Researcher: The target is a DUF4238 domain-containing protein from Bradyrhizobium, possibly just one domain of it: MNRLLIGSADKTNLLLQLLQNETTVTVIDPTGELARAAANRLPPALTQRALYFDPADMARPVGLNVLEKVSTDDRHRVTEQLCAYFEAMWPNGWGAQSNYILANCLRLLLDSNETLLGTIKLLTDPTFSEQLLRRCRDPIVRANWNVINSWDQRQRQAALAPLQNKLGTLLMSPMIRNIVGQTRTTFSNKTTVIIANLDRAKLGDITARLLGGLLITRSTGHVIINDYGFFSAPLPLPERRFTIAVNFLDELSLRLRNDVLGIEQKFVFKTHKKDADELSFHVRLMNPRVLVDLDPGEVRTAAGFLYPERPPSLNRLKALKRRTKACHTRTRLKVERDIQKFMG

The starting design is a 93-residue minibinder: GESWLEDPRYLEVAWRGTMSPEEKREFRRMIREEYREELRDIREEFRENIRAVRRAGGPDAEREARAYYREDLEMLRKGFREDREDVAETRNV

A model of the two together, with the target as the first chain:
Amino acid sequence: MNRLLIGSADKTNLLLQLLQNETTVTVIDPTGELARAAANRLPPALTQRALYFDPADMARPVGLNVLEKVSTDDRHRVTEQLCAYFEAMWPNGWGAQSNYILANCLRLLLDSNETLLGTIKLLTDPTFSEQLLRRCRDPIVRANWNVINSWDQRQRQAALAPLQNKLGTLLMSPMIRNIVGQTRTTFSNKTTVIIANLDRAKLGDITARLLGGLLITRSTGHVIINDYGFFSAPLPLPERRFTIAVNFLDELSLRLRNDVLGIEQKFVFKTHKKDADELSFHVRLMNPRVLVDLDPGEVRTAAGFLYPERPPSLNRLKALKRRTKACHTRTRLKVERDIQKFMG
Amino acid sequence: GESWLEDPRYLEVAWRGTMSPEEKREFRRMIREEYREELRDIREEFRENIRAVRRAGGPDAEREARAYYREDLEMLRKGFREDREDVAETRNV
């Protein structure tokens, strides 16, 4: 059952309660506080199946290659998903030609088990595209690249510049590059619990949004998204079981707002009049003022009022960090050395 | 509590791809100090856990607490080995 937590009050206690007994879950947290609190409350038996994803720890980047080992039958779908996500991140600057070029880049990279960093190399180094084309078995992708490679300098510059500008700026970040530029994802499907500390103050907004979206494409099971309003521009509602926390309906587009209001289970925290008017019916209240006047820790559902208690800490954050460091990272020195060799 | 890999001098080494003998000695010292600090933390966490388990649990709970402690130590030793190898494998200036 999908869940909506909505209102301006702190939702951490309820989110932590909803995480209890979850053994296959991805937590996406742009504040950092929920991620740390969740990691501290991780049952010790789950430590061996959990990953603390902390991109701000630039010293030991987790590897996340979203192009790794995608089956032949899934490559088109993965390409479409990634292109749609990148378009959503730059809605005013992403044209049909940029989408076409990125799609064809991704199709070559997927066939050769390369990384997103290979997009830059494909756009700048024709020997790299020739190398990957020798292994390409899709006749349409091959034909498309024959056309792209036939363009003169003026045509290439005009067609490629918008994509180069966006990807080049994004991949200039060592924080992003050292995660997505590793050829092997450093965790497997045996990692069923992912706690992502995507603290905006440390990562910046673009990095937090990108990495959150990429983790969701790799996730299985329940997806929990704290502060979904922050992600909503590039990130649609997940197609799998989800729990989202939203501060205000006005953070969402009108279409997304209607989808969010349709979520089956609603937990309404203290909110303002405008949202209270929209939400009161959904939680069986005749008077929206009740939602305005909730205590900060109080929650209204269709079944009545709740007052979620904070689950006790088990002090497991450090242990999870140690396991992630030992099992699911590579040092920055090794990663940057490999990237330098790749970029040549 | 800060990792030796967060030292600003490491960022410079990472891009340069080499270490002087003096830099290797300093990073080895930092790695050992980090190891000692983390080991103290693991031991204190275990002492707290085992006290709680003895008050309220039984032999099965004690066995689990000791197993988790052993895992924490194993992960620490693995990380320490990898850190030492990183320094040793870096080319000299």

Where do they meet?

Modeller: Mostly on a helical stretch of the target from R316 to Q340, rich in arginine and lysine, plus target P44, A45 and the loop residues A59 and R60. The binder's third helix makes most of the contacts, with its second helix and N-terminal region on the flanks. All structures here, and every gain, loss or tie, are computed rather than measured.

Researcher: The first mutation is E45K. Binder E45 forms a salt bridge with target R322. What does reversing its charge do?

Modeller: Predicted binding is unchanged. The lysine only grazes target L314 and N315, so that bridge seems dispensable. The start remains the working design.

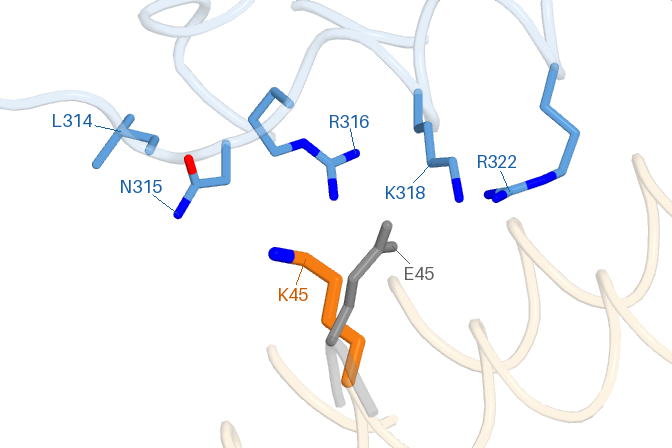
Close-up of E45K with target L314, N315, R316, K318 and R322; old side chains are gray, new ones orange and target residues blue. Only one of the repeated predictions is pictured each time, with dashes for its possible hydrogen bonds; the text follows the consensus of the predictions, so the two can differ.

Researcher: What about L5P with E89R? Binder L5 rests against target A59 and R60, and E89 brushes target K334.

Modeller: The pair is expected to hurt and is dropped. No reliable binding pose emerges. Proline may constrain the loop, or arginine may repel target K334, but this step cannot separate the two.

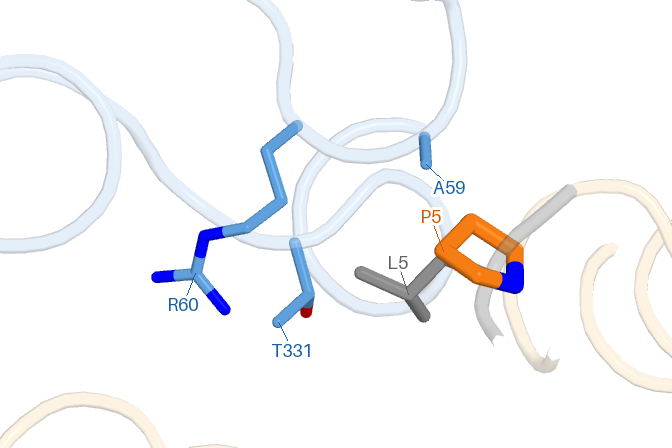
Close-up of L5P with target A59, R60 and T331.

Researcher: And K78F? The lysine lies against target A326 and hydrogen-bonds to its backbone.

Modeller: That is predicted to weaken binding, so the lysine stays. The binder's placement becomes uncertain. Perhaps a rigid ring fits poorly where a flexible chain lay along the target helix.

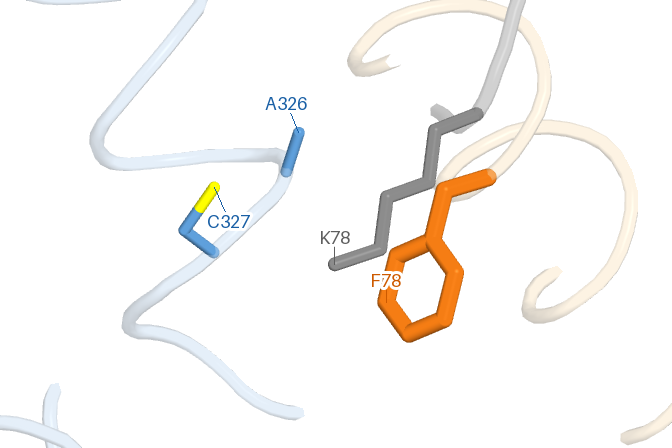
Close-up of K78F with target A326 and C327.

Researcher: Binder W15 leans on target Q340. How does W15Y fare?

Modeller: It makes no predicted difference and is not kept. Tyrosine holds no lasting contact, which suggests the tryptophan contributes little.

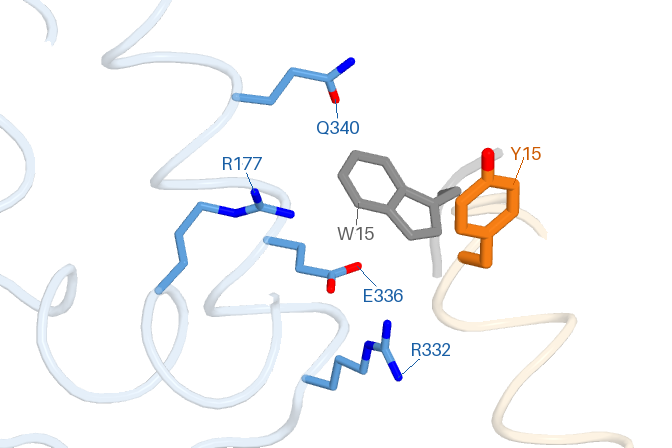
Close-up of W15Y with target R177, R332, E336 and Q340.

Researcher: Next come E44R and D72S. Binder E44 has no stable contact, while D72 bridges to target R316 and R322.

Modeller: This version is predicted to bind worse and is discarded. Neither new residue engages the target, and the pose shifts. Binder T90 gains a hydrogen bond to target R337, but Y68 leaves target P44 and K78 leaves target A326. Both mutations make the binder less negative, which may suit this basic surface poorly.

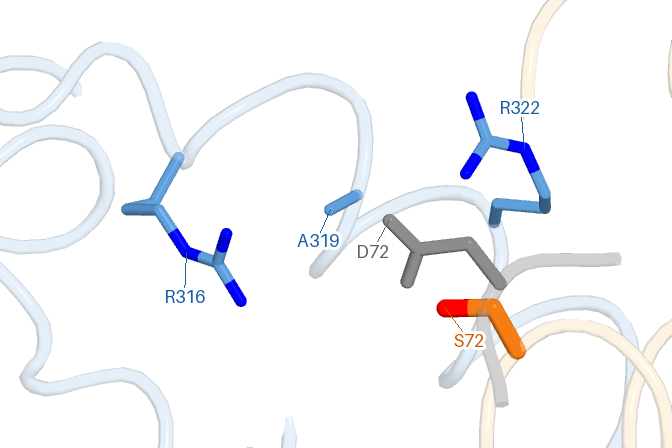
Close-up of D72S with target R316, A319 and R322.

Researcher: Binder E82 has a salt bridge to target R60. What happens with E82Q?

Modeller: Predicted binding is improved, and this becomes the working design. Glutamine sits against target A326 and hydrogen-bonds to its backbone as binder K78 gives up its own bond there. Binder M75 also reaches target R322. An amide can donate a hydrogen bond to a backbone carbonyl, which a carboxylate cannot, and that probably explains the gain.

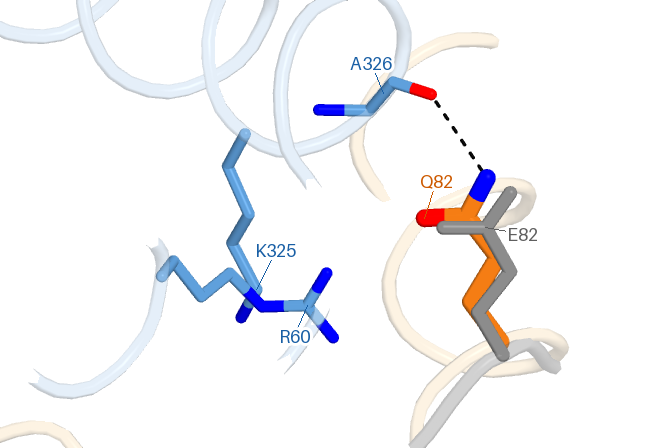
Close-up of E82Q with target R60, K325 and A326.

Researcher: Now M75D with D86T. Binder M75 touches target R322, R323 and C327; D86 touches target T331 and bridges to K334.

Modeller: Together they are predicted to strengthen binding, and both carry forward. D75 lies against target R322, R323 and A326, forming a salt bridge to R323 while binder E71 loses its own. T86 keeps the contact with target T331 without the bridge. An acid between two arginines is a plausible benefit, though neither mutation appears alone.

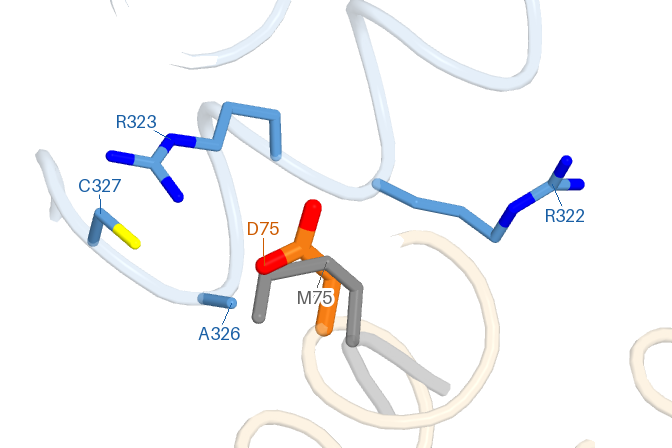
Close-up of M75D with target R322, R323, A326 and C327.

Researcher: What does G79T do? The glycine is only just in reach of target R60, K325 and A326.

Modeller: It is expected to help and joins the working design. Threonine brushes those residues and target R322. Binder L5 gains contact with target T331, and E38 with target R322, while E71 lets go of target Q48 and Q82 loses a hydrogen bond to target R60. The contacts give no clear explanation, though a small side chain may fill spare room.

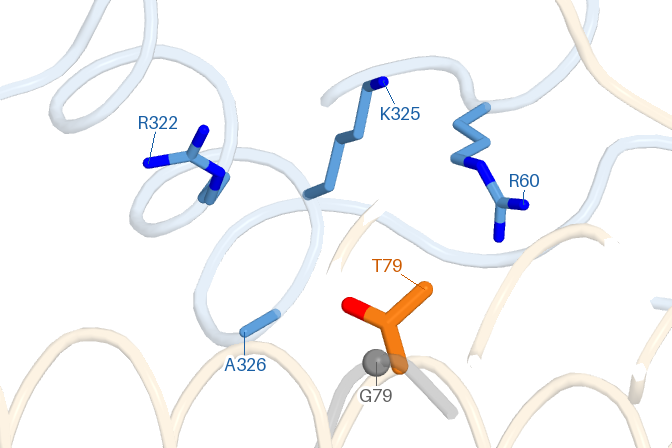
Close-up of G79T with target R60, R322, K325 and A326.

Researcher: Then I42E and D72K? Both binder residues meet target R322, I42 by nonpolar contact and D72 through a salt bridge.

Modeller: Predicted binding is sharply reduced, so neither is kept. E42 does bridge to target R322, but K72 only skims target A319 and R322, and binder E38 and E45 lose hold of that arginine. A positive charge beside it is the likely problem, though I42E may share the blame.

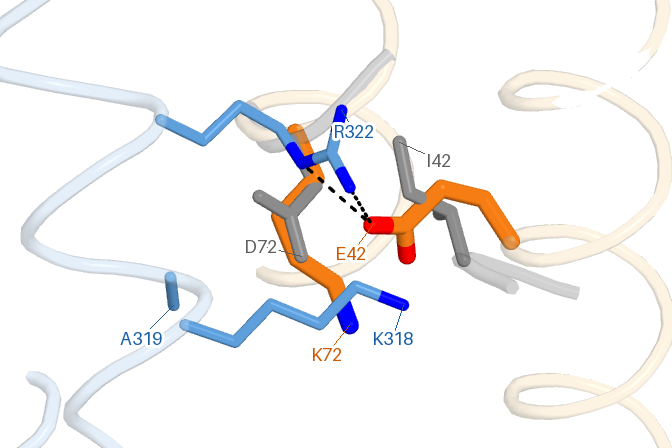
Close-up of I42E and D72K with target K318, A319 and R322.

Researcher: Consider E45Q, K78P and T79K. Binder E45 bridges to target R322, K78 rests on target A326, and T79 lightly meets target R60, R322, K325 and A326.

Modeller: The trio is predicted to impair binding severely and is set aside. There is no dependable pose to inspect. Proline could disrupt the binder's main contact helix, and lysine at 79 would face basic residues; either could be responsible.

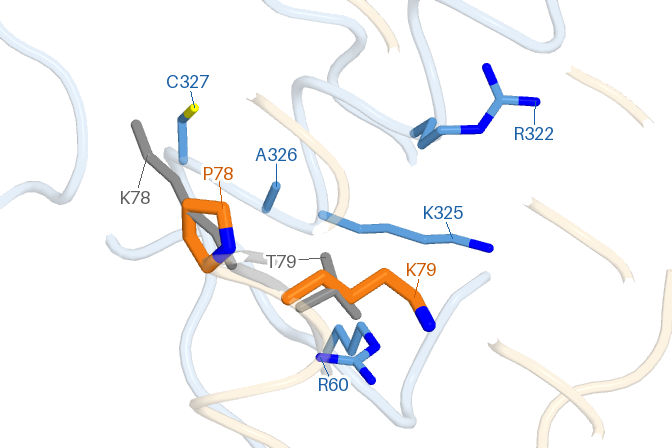
Close-up of T79K and K78P with target R60, R322, K325, A326 and C327.

Researcher: How about L5G, E6D and W15R? Binder L5 contacts target A59, R60 and T331, E6 is near the like-charged target D57, and W15 now has no stable partner.

Modeller: This combination is predicted to bind better and becomes the working design. G5 and D6 hardly reach the target, while R15 lies against target Q340. Binder W4 settles on target T331, V13 on target L333, and E45 bridges to target K318, although E85 loses a bridge to target K334. Smaller loop residues may let their neighbours approach and ease repulsion from target D57, but the credit belongs to the group.

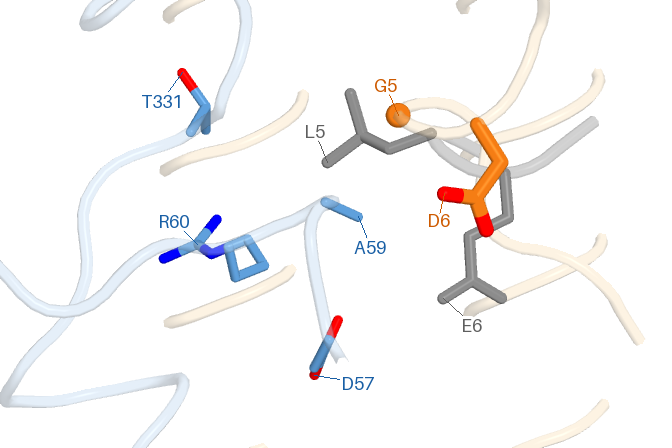
Close-up of L5G and E6D with target D57, A59, R60 and T331.

Researcher: And G5Y, E71Y and T90L? Binder G5 grazes target A59 and R332, E71 again bridges to target R323, and T90 hydrogen-bonds to target R337.

Modeller: They are expected to hurt, so the working design stands. Y5 presses against target A59 and R332, L90 meets target L333, and Y71 just reaches target Q48. The contacts that binder W4, V13 and E45 had gained disappear. The new nonpolar contacts apparently fail to repay these losses and the two polar links given up.

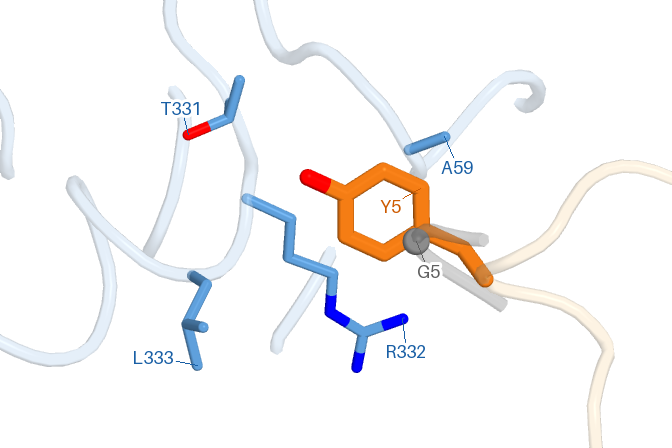
Close-up of G5Y with target A59, T331, R332 and L333.

Researcher: Binder R15 lies against target Q340. What of R15T?

Modeller: Predicted binding holds level, and arginine stays. Threonine scarcely reaches target Q340, while binder T79 picks up target R60. As with W15Y, this position seems to matter little.

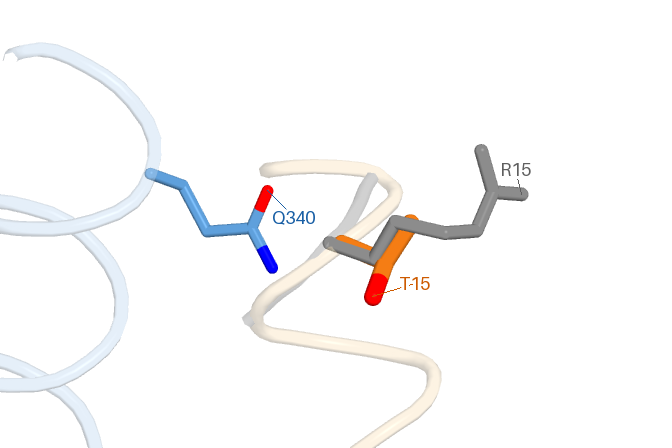
Close-up of R15T with target Q340.

Researcher: What about G5E alone, replacing the glycine that grazes target A59 and R332?

Modeller: It is expected neither to help nor to hurt, and is not adopted. Glutamate contacts target A59, T331 and R332 and hydrogen-bonds to the backbone of R332 and L333. Binder W4 loses target T331, however, so one contact may simply replace another.

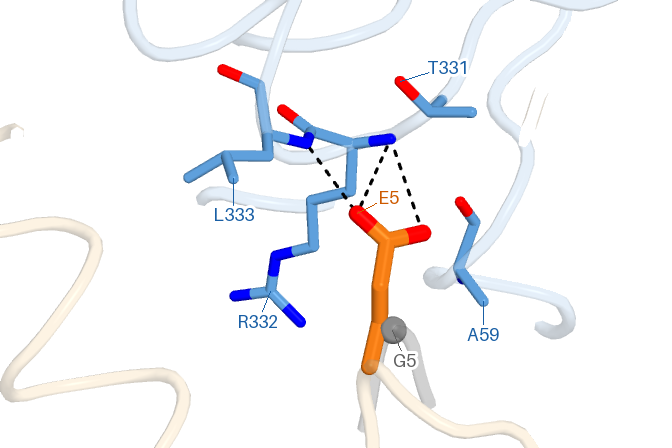
Close-up of G5E with target A59, T331, R332 and L333.

Researcher: Next are D41I, I42D and D72L. All three binder residues meet target R322: D41 faintly, I42 by nonpolar contact and D72 by a salt bridge.

Modeller: The prediction is about the same, so nothing carries forward. I41 brushes target K318, D42 bridges to target K318 and R322, and L72 nestles against those two and A319. Binder E71 gains a bridge to target R316 as E45 loses its bridge to R322. The acid and the nonpolar group seem to trade roles, so position 72 need not always be acidic.

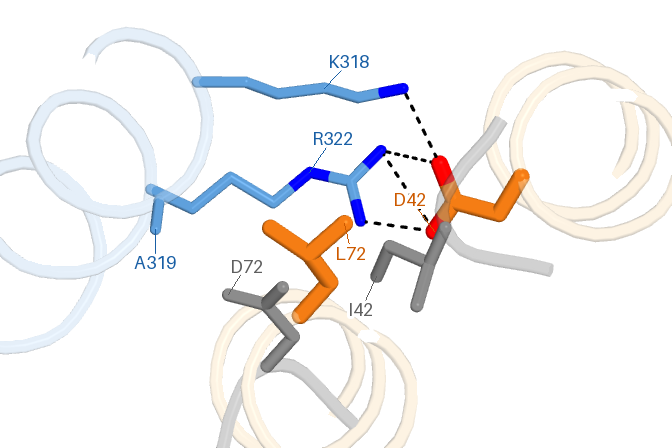
Close-up of D72L and I42D with target K318, A319 and R322.

Researcher: And Y10Q with E45D? Binder Y10 leans on target R332, and E45 bridges to target K318 and R322.

Modeller: Predicted binding is unchanged, and the working design stays. Q10 only skims target R332, L333 and E336, and D45 hardly reaches target K318. Binder D72 gains target A319, and T79 trades target K325 for R60. The lost contacts appear nonessential.

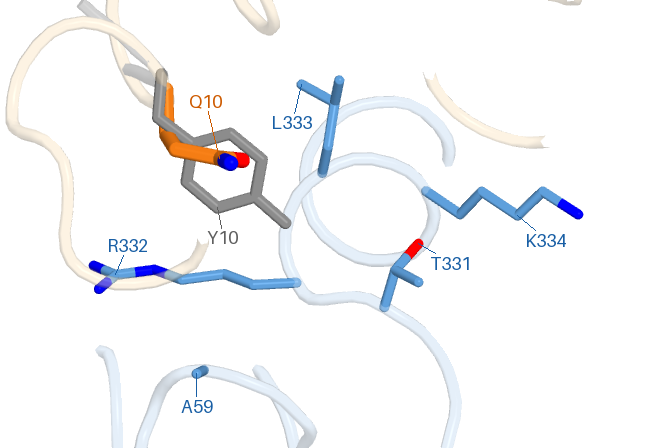
Close-up of Y10Q with target A59, T331, R332, L333 and K334.

Researcher: What does E45Y do to that glutamate bridging target K318 and R322?

Modeller: It has no clear effect on predicted binding and is left out. Tyrosine hydrogen-bonds to the backbone of target L314 and rests on N315. Binder D41 takes over the bridge to target K318, which may compensate, though E71 loses its bridge to target R323.

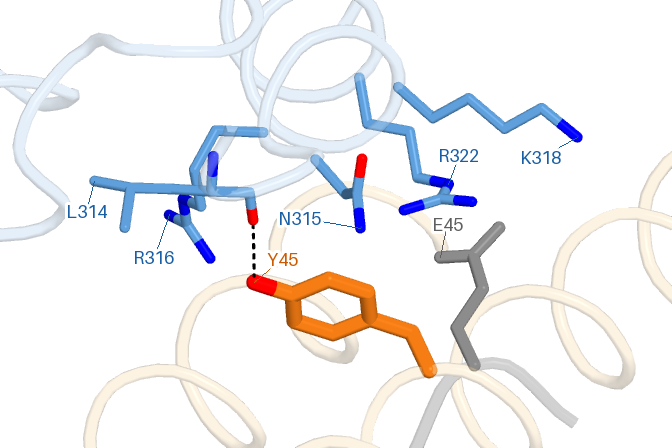
Close-up of E45Y with target L314, N315, R316, K318 and R322.

Researcher: Which design comes out best?

Modeller: The one carrying L5G, E6D, W15R, M75D, G79T, E82Q and D86T. It is predicted to bind far better than the start, with a confidently modelled interface. Its sequence is: GESWGDDPRYLEVARRGTMSPEEKREFRRMIREEYREELRDIREEFRENIRAVRRAGGPDAEREARAYYREDLEDLRKTFRQDRETVAETRNV

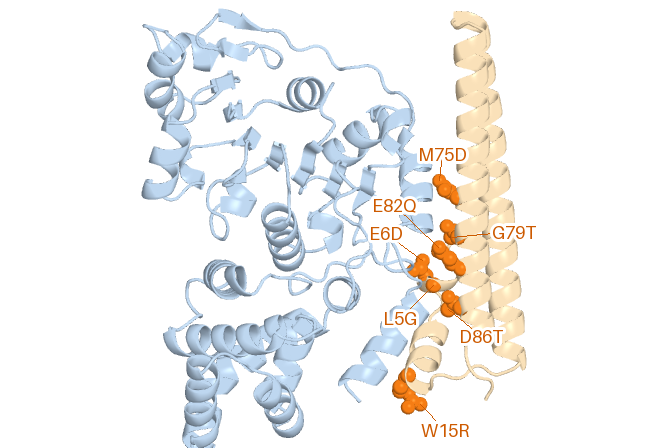
The whole final complex, with the target pale blue, the binder pale orange and side chains that differ from the start as orange spheres.

Researcher: So what does this target want from a binder?

Modeller: The predictions favor an intact third helix presenting acids to the target's basic surface. Binder E71 and D75 pair with target R323, D72 with R322, D83 with R60 and E89 with K334. Binder E38 and I42 also cover target R322, and the acid there can move to position 42 when a nonpolar residue occupies 72.

Around target A326, they favor lysine at binder 78, a small threonine at 79 and glutamine at 82, whose amide bonds to the target backbone and, in the final model, to R60. Binder T86 and T90 hydrogen-bond to target T331 and R337, while W4 and V13 add nonpolar contacts with target T331 and L333. Positions 15 and 45 tolerate varied side chains, and 5 accepts glycine or glutamate.

They disfavor an aromatic ring at binder 78. With less certainty, since these came in combinations, they also argue against proline at 5 or 78, lysine at 72 or 79, and giving up an acid near target R322 without supplying another contact.